# Antibody Fv mutants against bacterial glutaredoxin

The target is bacterial glutaredoxin: MIRLYQYDTCPYCQRVIRTIESLGLVLGKDVEYVEASYGTPGRAEVVKLGGQSQVPFLVDGTVQMYESADIISYLRSKYT

The starting Fv, numbered sequentially along each chain, is: VH: QVQLQESGPGLVKPSETLSLTCTVSGFTRKNYQDHWVRQAPGKGLEWLGVIQNNGKKNYNTPFTSRLTISVDTSKNQFSLKLSSVTAADTAVYYCARVVLPGFEHWGQGTLVTVSS VL: EIVLTQSPDFQSVTPKEKVTITCRASQSIEDHLHWYQQKPDQSPKLLIKHASKLESGIPSRFSGSGSGTDFTLTINSLEAEDAATYYCQQSEEFPLTFGQGTKLEIK

The two are predicted to dock like this:
């Protein structure tokens, strides 16, 4: 199951979320959203895993990545 | 097109350090993982370890005390050092860089022989 | 550590036959499984990623299936050039692991 670290008002996060929805991925089965606004436990986890305080951040198995464009490319490669 | 090339000595004496460099060209992505894999003569593929572009490392369990993987971003290179080698470390060594899962691009491989 | 067990270790096959190679994982790896072909004295070549996605430039006679713990590589109508050793590899967790390999020979 893919984890996407994000927050609602993040414009780059919303680009990824719209791609997830357009691909028909099922929340709780294919993808889990982790709240990662500033000062949250999710933000601390992003820093621990990736080394930077930046969202959106994706984790899928041994794959982890920043940058919404790269995340979108990854999702399209995997699910189309 | 992405190209990877291993370089380094093909012969290493027992107890010394095996040192290899992988030079990467044609690569522009920011998110990647740099891997080393080896294959002893007549044997299967063995994953050695990874360094991610953020510096995070994972080493295969048997190598945690002897293996160092490092990166030089200014030269588009990453390196392998394996200390205290024995004849069991004789193998073809491959480098790879991964953005998406699955190793699309491998170096040509370089044979390193450990012999006195 | 996730162990990948391939079957068979070795198979001698006639051209035009359908060949099936299996890979079993010691725990679920979802779809994080990849297949490689390796010919003598060459680097491994990625055939299939994400269990079932054919890599660009790979002939359509190759296909992959499965999820979780049981995975299959299929070669429809085997050709002489397909004589090689085949490896599965998981990317679910570190350390990354390969199957022990399946060697195909052509009669």
């Amino acid at each position: 199951m893919i984890r996407l670290y994000q927050y609602d008002t993040c414009p780059y996060c919303q680009r990824v979320i719209r791609t997830i929805e357009s691909l028909g991925l099922v929340l709780g089965k294919d993808v889990e959203y982790v709240e990662a606004s500033y000062g949250t436990p999710g933000r601390a986890e992003v820093v621990k895993l990736g080394g930077q305080s930046q969202v959106p951040f994706l984790v899928d198995g041994t794959v982890q990545m920043y940058e919404s464009a790269d995340i979108i490319s990854y999702l399209r490669s995997k699910y189309t | 097109q992405v190209q990877l090339q291993e370089s380094g000595p093909g012969l290493v004496k027992p107890s010394e350090t095996l040192s290899l460099t992988c030079t990467v060209s044609g690569f522009t992505r920011k998110n990647y993982q740099d891997h080393w894999v080896r294959q002893a003569p007549g044997k299967g593929l063995e994953w050695l370890g990874v360094i991610q572009n953020n510096g995070k490392k994972n080493y295969n369990t048997p190598f945690t005390s002897r293996l160092t993987i490092s990166v030089d971003t200014s030269k588009n290179q990453f390196s392998l050092k394996l200390s205290s080698v024995t004849a069991a470390d004789t193998a073809v060594y491959y480098c790879a860089r991964v953005v998406l899962p699955g190793f699309e691009h491998w170096g040509q491989g370089t044979l390193v022989t450990v012999s006195s | 550590e996730i162990v990948l067990t391939q079957s068979p270790d070795f198979q001698s096959v006639t051209p035009k036959e359908k060949v099936t190679i299996t890979c079993r994982a010691s725990q679920s790896i979802e779809d994080h499984l990849h297949w490689y072909q390796q010919k003598p004295d060459q680097s491994p070549k990625l055939l299939i990623k994400h269990a079932s996605k054919l890599e660009s430039g790979i002939p359509s006679r190759f296909s992959g299936s499965g999820s979780g713990t049981d995975f299959t590589l299929t070669i429809n109508s085997l050709e002489a050039e397909d004589a090689a050793t085949y490896y599965c590899q998981q990317s679910e967790e570190f350390p990354l692991t390969f199957g022990q390999g399946t060697k195909l020979e052509i009669k």

All structures and binding effects described here are computed, and none has been tested by experiment.

## Around target Gly61 and Glu67

The light-chain glutamate 92 to glutamine mutant is predicted to bind about as well as the starting design, which remains the reference. Both side chains only graze target Gly61 and Thr62 from CDR-L3, so the negative charge seems to contribute little.

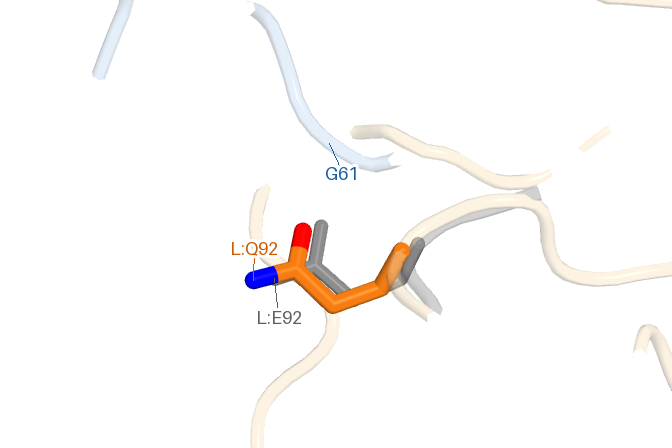
Light-chain glutamate 92 to glutamine beside target Gly61, with the old side chain gray, the new one orange and the target blue. In every panel, a dashed line is a polar contact in that particular model; some don't hold up in repeat predictions, and the text doesn't count them.

For the mutant carrying heavy-chain lysine 30 to tyrosine, modeled association is favored over the reference. The CDR-H1 lysine has no stable target contact, whereas tyrosine rests against target Glu67. Either this packing or the removal of lysine could account for the gain. This mutant becomes the reference.

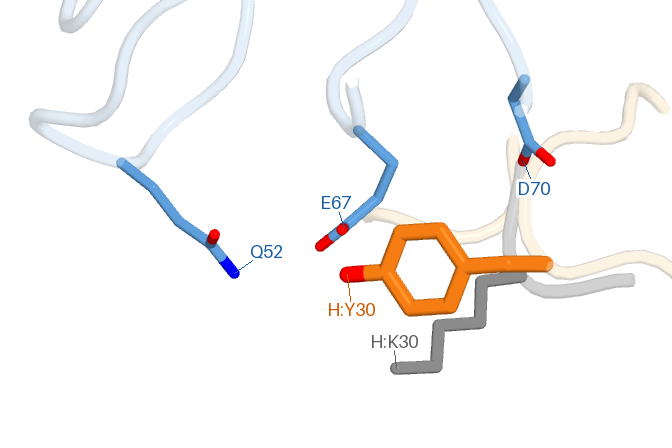
Heavy-chain lysine 30 to tyrosine, with target Gln52, Glu67 and Asp70.

The prediction places light-chain glutamate 92 to lysine level with the reference. Lysine also just brushes target Gly61 and Thr62. Tolerance of a full charge reversal suggests a peripheral position.

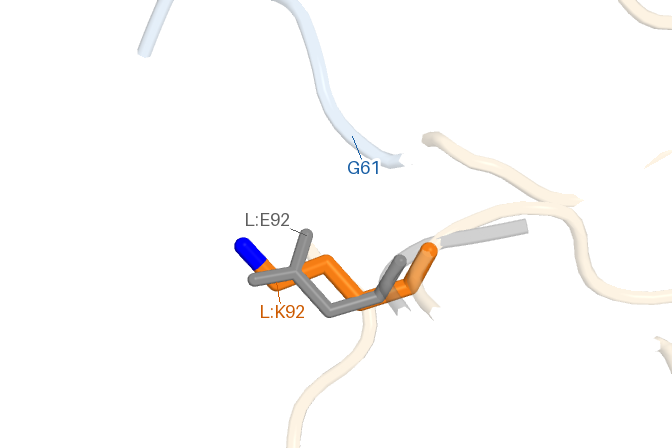
Light-chain glutamate 92 to lysine, with target Gly61.

The model suggests that light-chain histidine 32 to arginine leaves affinity far higher than before. The CDR-L1 histidine packs against target Asp60 and hydrogen-bonds to it. Arginine forms a salt bridge with Asp60, extends the packing to target Gly61 and hydrogen-bonds to the backbone of target Met1. Its reach and positive charge likely suit this acidic site, and the mutant becomes the reference.

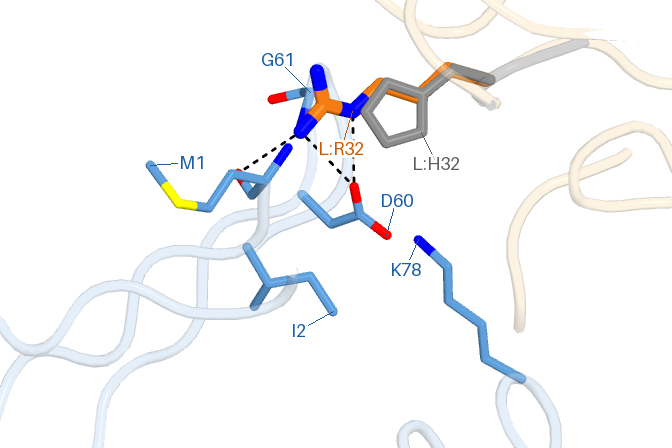
Light-chain histidine 32 to arginine, with target Met1, Asp60 and Gly61.

## The target segment from Asp60 to Gln64

Heavy-chain glutamine 52 to aspartate is not expected to alter binding appreciably, and the reference stands. The CDR-H2 glutamine makes only marginal contact with target Gln64 in this comparison, and the shorter aspartate makes no steady contact, so there is apparently little to lose.

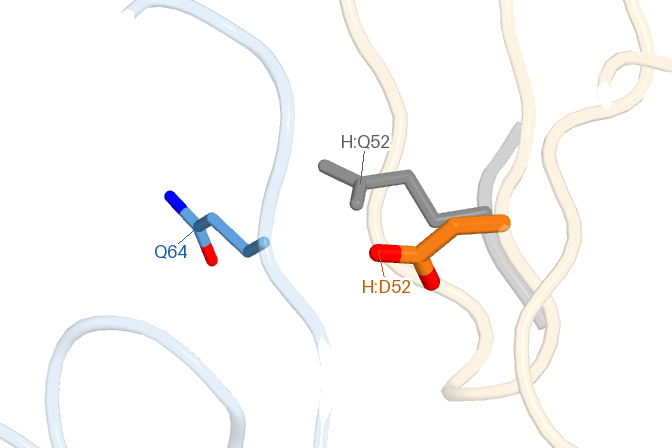
Heavy-chain glutamine 52 to aspartate, with target Gln64.

In this model, heavy-chain glutamine 33 to tyrosine appears to leave the Fv worse at binding. The CDR-H1 glutamine hydrogen-bonds to the backbone of target Thr62, while tyrosine bonds to that of target Gln64. Contacts elsewhere with target Lys48 and Tyr74 disappear, suggesting that the bulky ring shifts the fit.

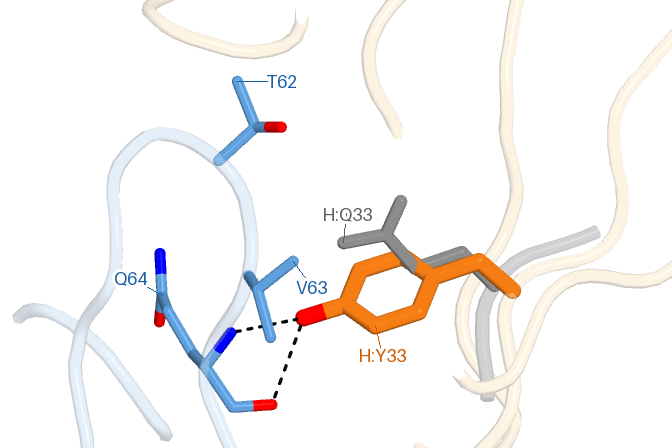
Heavy-chain glutamine 33 to tyrosine, with target Thr62, Val63 and Gln64.

The heavy-chain glutamine 33 to leucine mutant is predicted to bind far worse. The nonpolar side chain cannot replace the hydrogen bond to target Thr62 and finds no stable contact. Nearby, heavy-chain Tyr30 loses target Glu67, and heavy-chain Asn31 loses target Met65 and Tyr66. Glutamine may help seat the loop, and it is retained.

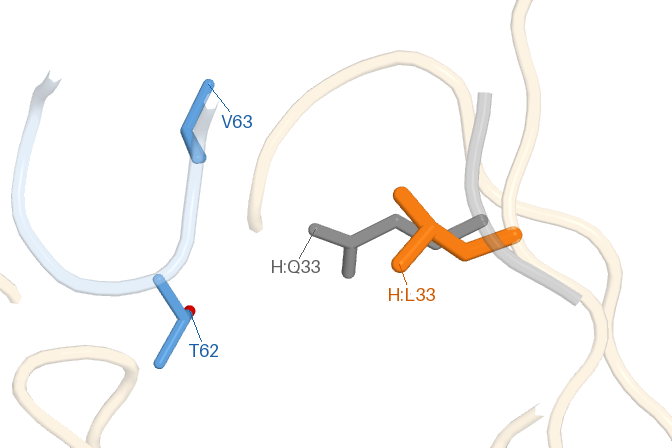
Heavy-chain glutamine 33 to leucine, with target Thr62 and Val63.

With light-chain arginine 32 to phenylalanine, modeled association is strongly disfavored relative to the reference. The ring still lies against target Asp60 and Gly61, but the salt bridge and the hydrogen bond to target Met1 are gone. Packing alone seems a poor substitute beside a carboxylate, and arginine stays.

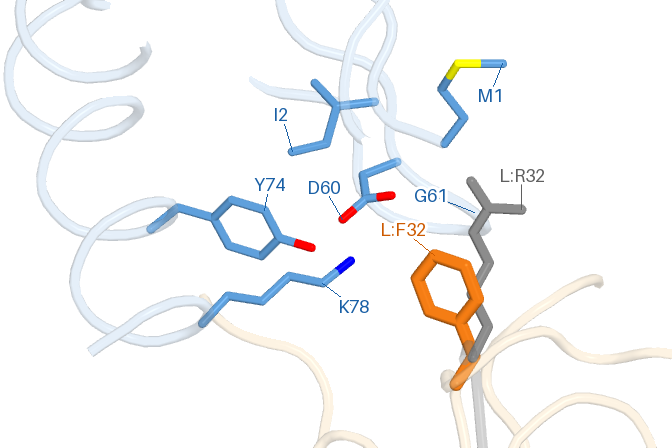
Light-chain arginine 32 to phenylalanine, with target Met1, Asp60 and Gly61.

## Target Thr62, Met65 and the adjacent helix

The prediction places heavy-chain asparagine 31 to glutamine, combined with light-chain serine 91 to leucine, above the reference. The longer glutamine keeps the packing on target Met65 and the hydrogen bonds to target Asp70 and the Tyr66 backbone, and adds packing against Tyr66. Leucine, like serine, bonds to target Thr62 through its own backbone.

CDR-H3 also shifts: heavy-chain Leu100 moves from target Tyr74 to Met65, and heavy-chain Pro101 trades target Val63 for Asp70 and Ser73. Neither edit can be credited alone, and both enter the reference.

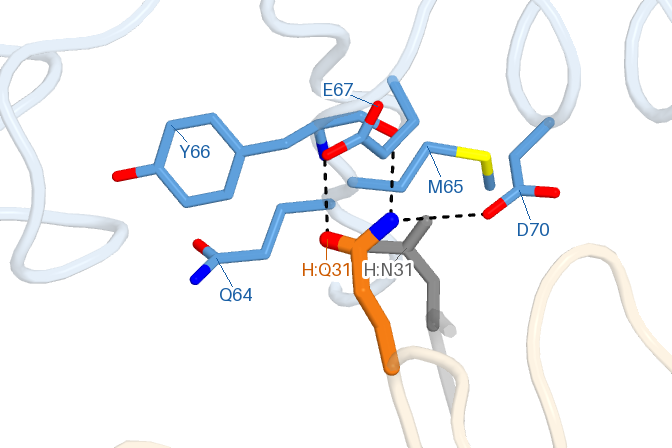
Heavy-chain asparagine 31 to glutamine, with target Met65, Tyr66 and Asp70.

The model suggests that heavy-chain lysine 56 to tyrosine, with heavy-chain proline 101 to leucine, leaves affinity lower than before. Tyrosine gives up lysine's faint contact with target Lys48 and Leu49. Leucine keeps target Ser73 and gains a hydrogen bond from its backbone to target Ser77, but loses proline's packing against Asp70 and Tyr74. The compact, rigid proline may fit this helix better, although the two effects are not separated. Neither edit is kept.

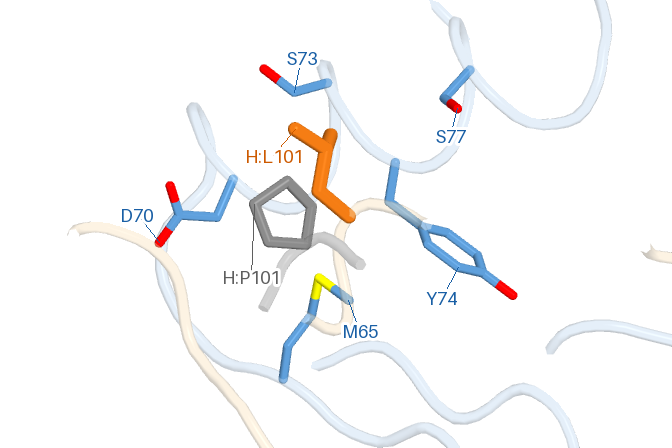
Heavy-chain proline 101 to leucine, with target Asp70, Ser73, Tyr74 and Ser77.

Together, heavy-chain glutamine 52 to methionine and light-chain leucine 91 to serine are expected to reduce binding. Methionine replaces the hydrogen bond that glutamine now makes to target Gln64 with packing. Serine preserves the backbone bonds to target Thr62, but CDR-H3 returns to its earlier contacts. This hints that light-chain Leu91 acts indirectly on that loop, though either edit could cause the loss. The reference is unchanged.

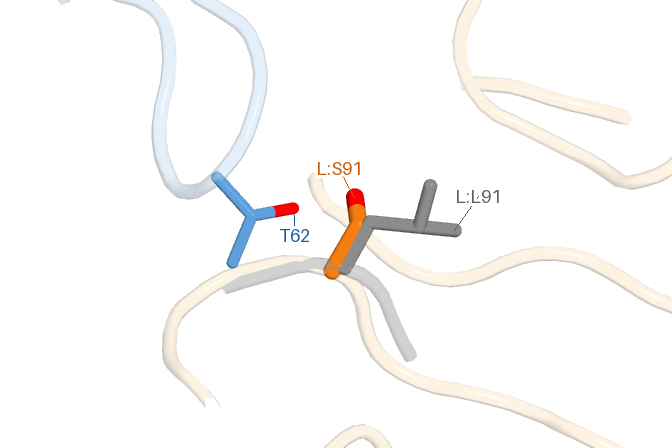
Light-chain leucine 91 to serine, with target Thr62.

In this model, heavy-chain tyrosine 30 to histidine, with light-chain phenylalanine 94 to methionine, appears to leave the Fv no better or worse at binding. Histidine lies against target Glu67, which tyrosine no longer steadily touches in the current reference. Methionine covers target Thr62 as phenylalanine does, suggesting that either hydrophobic side chain serves. Neither edit is carried forward.

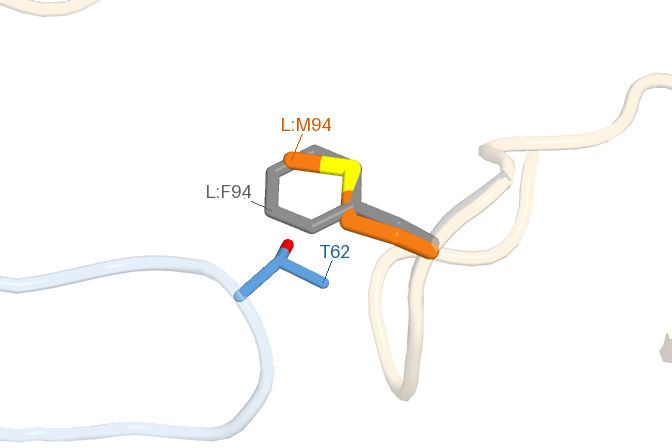
Light-chain phenylalanine 94 to methionine, with target Thr62.

## Target Asp60 and the flanking helices

The mutant combining heavy-chain proline 101 to alanine and light-chain arginine 32 to asparagine is predicted to bind far worse. Alanine loses the packing against target Asp70, Ser73 and Tyr74. Asparagine hydrogen-bonds to target Asp60 but lacks arginine's salt bridge, packing and bond to target Met1. Heavy-chain Gln31 also loses its hydrogen bonds. Both edits may contribute, and neither is kept.

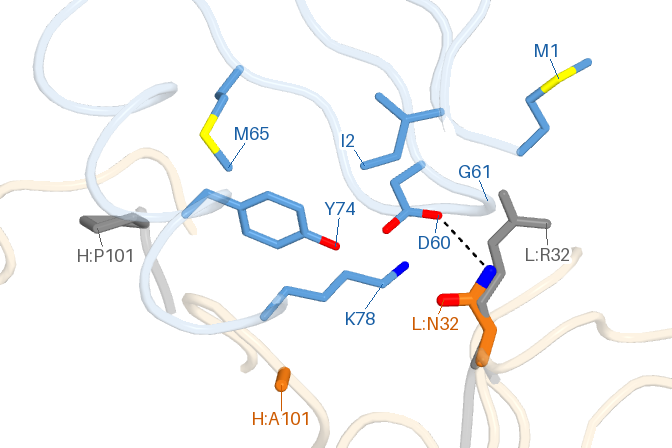
Light-chain arginine 32 to asparagine and heavy-chain proline 101 to alanine, with target Met1, Asp60, Met65 and Tyr74.

For the mutant carrying light-chain arginine 32 to glutamine and light-chain lysine 49 to asparagine, computed association is strongly disfavored. Glutamine packs against target Asp60 and Gly61 and hydrogen-bonds to Asp60, yet the salt bridge and Met1 bond are again missing. The framework edit at 49 removes only a glancing contact with target Ser77, so losing arginine is the likelier cause, though it is not isolated here. The reference stands.

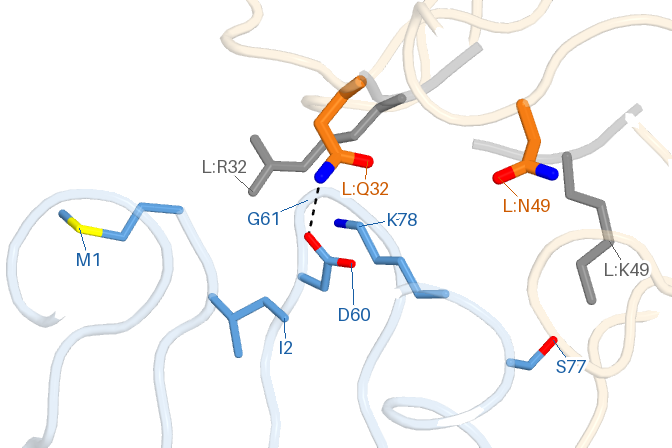
Light-chain arginine 32 to glutamine and lysine 49 to asparagine, with target Met1, Asp60, Gly61 and Ser77.

The prediction places heavy-chain tyrosine 30 to aspartate level with the reference, which keeps tyrosine. Neither residue holds a stable target contact. The earlier gain at this position may therefore owe more to removing lysine than to adding a ring, although the neighboring residue has since changed.

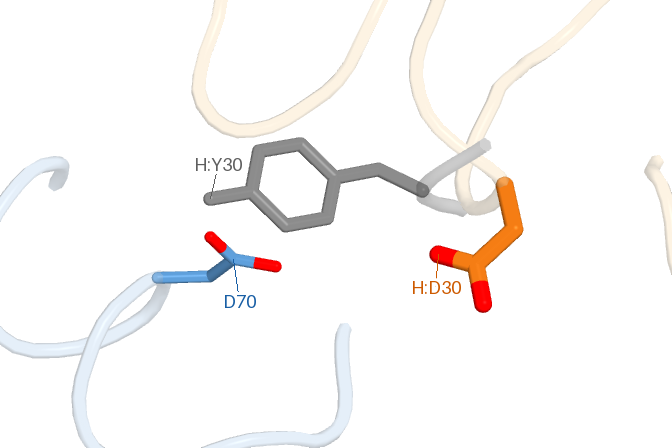
Heavy-chain tyrosine 30 to aspartate, with target Asp70.

The model suggests that heavy-chain lysine 56 to leucine leaves affinity about where it was. This CDR-H2 edit exchanges faint contacts with target Lys48 and Leu49 for packing against target Gly50, apparently an even trade, and is not adopted.

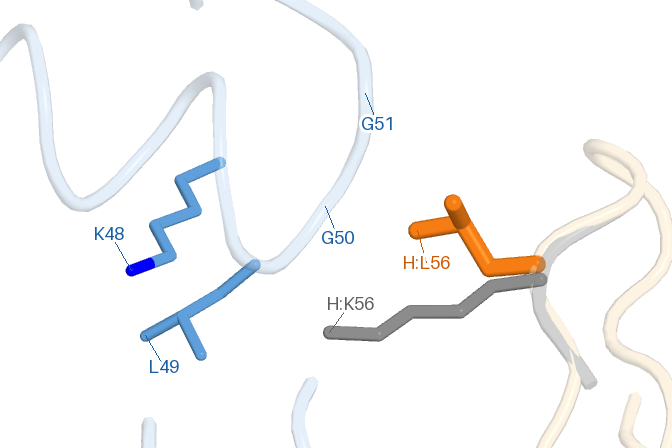
Heavy-chain lysine 56 to leucine, with target Lys48, Leu49 and Gly50.

## The interface as a whole

The best design overall carries heavy-chain Tyr30 and Gln31 with light-chain Arg32 and Leu91. It is predicted to bind far better than the start, and its interface is modeled with confidence.

Its sequence is: VH: QVQLQESGPGLVKPSETLSLTCTVSGFTRYQYQDHWVRQAPGKGLEWLGVIQNNGKKNYNTPFTSRLTISVDTSKNQFSLKLSSVTAADTAVYYCARVVLPGFEHWGQGTLVTVSS VL: EIVLTQSPDFQSVTPKEKVTITCRASQSIEDRLHWYQQKPDQSPKLLIKHASKLESGIPSRFSGSGSGTDFTLTINSLEAEDAATYYCQQLEEFPLTFGQGTKLEIK

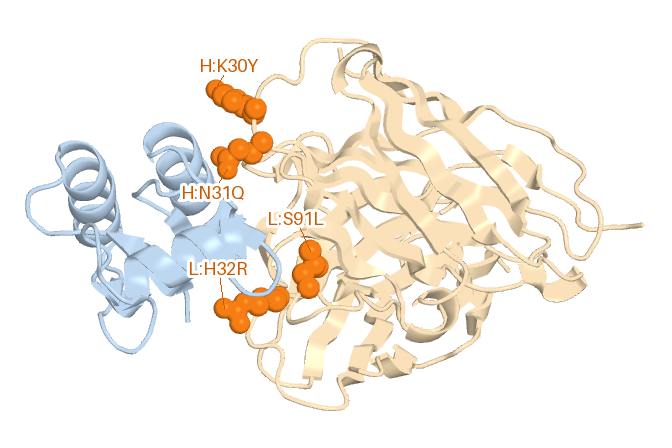
The final complex, with the target pale blue, the Fv pale orange and side chains that differ from the start as orange spheres.

The predictions most clearly favor arginine at light-chain 32, where a long, positive side chain reaches both target Asp60 and the Met1 backbone. They also favor glutamine at heavy-chain 33 over leucine or tyrosine, although its bond to target Thr62 is not a steady feature of the final model. On the evidence of paired edits, they prefer glutamine at heavy-chain 31 against target Met65, Tyr66 and Asp70, proline at heavy-chain 101 against the helix, and leucine at light-chain 91, whose backbone holds target Thr62.

The models allow more freedom at light-chain 92 and heavy-chain 56, accept phenylalanine or methionine at light-chain 94, and tolerate tyrosine, histidine or aspartate at heavy-chain 30. They argue against lysine at heavy-chain 30, nonpolar or bulky aromatic residues at heavy-chain 33 and, most consistently, neutral replacements for light-chain Arg32.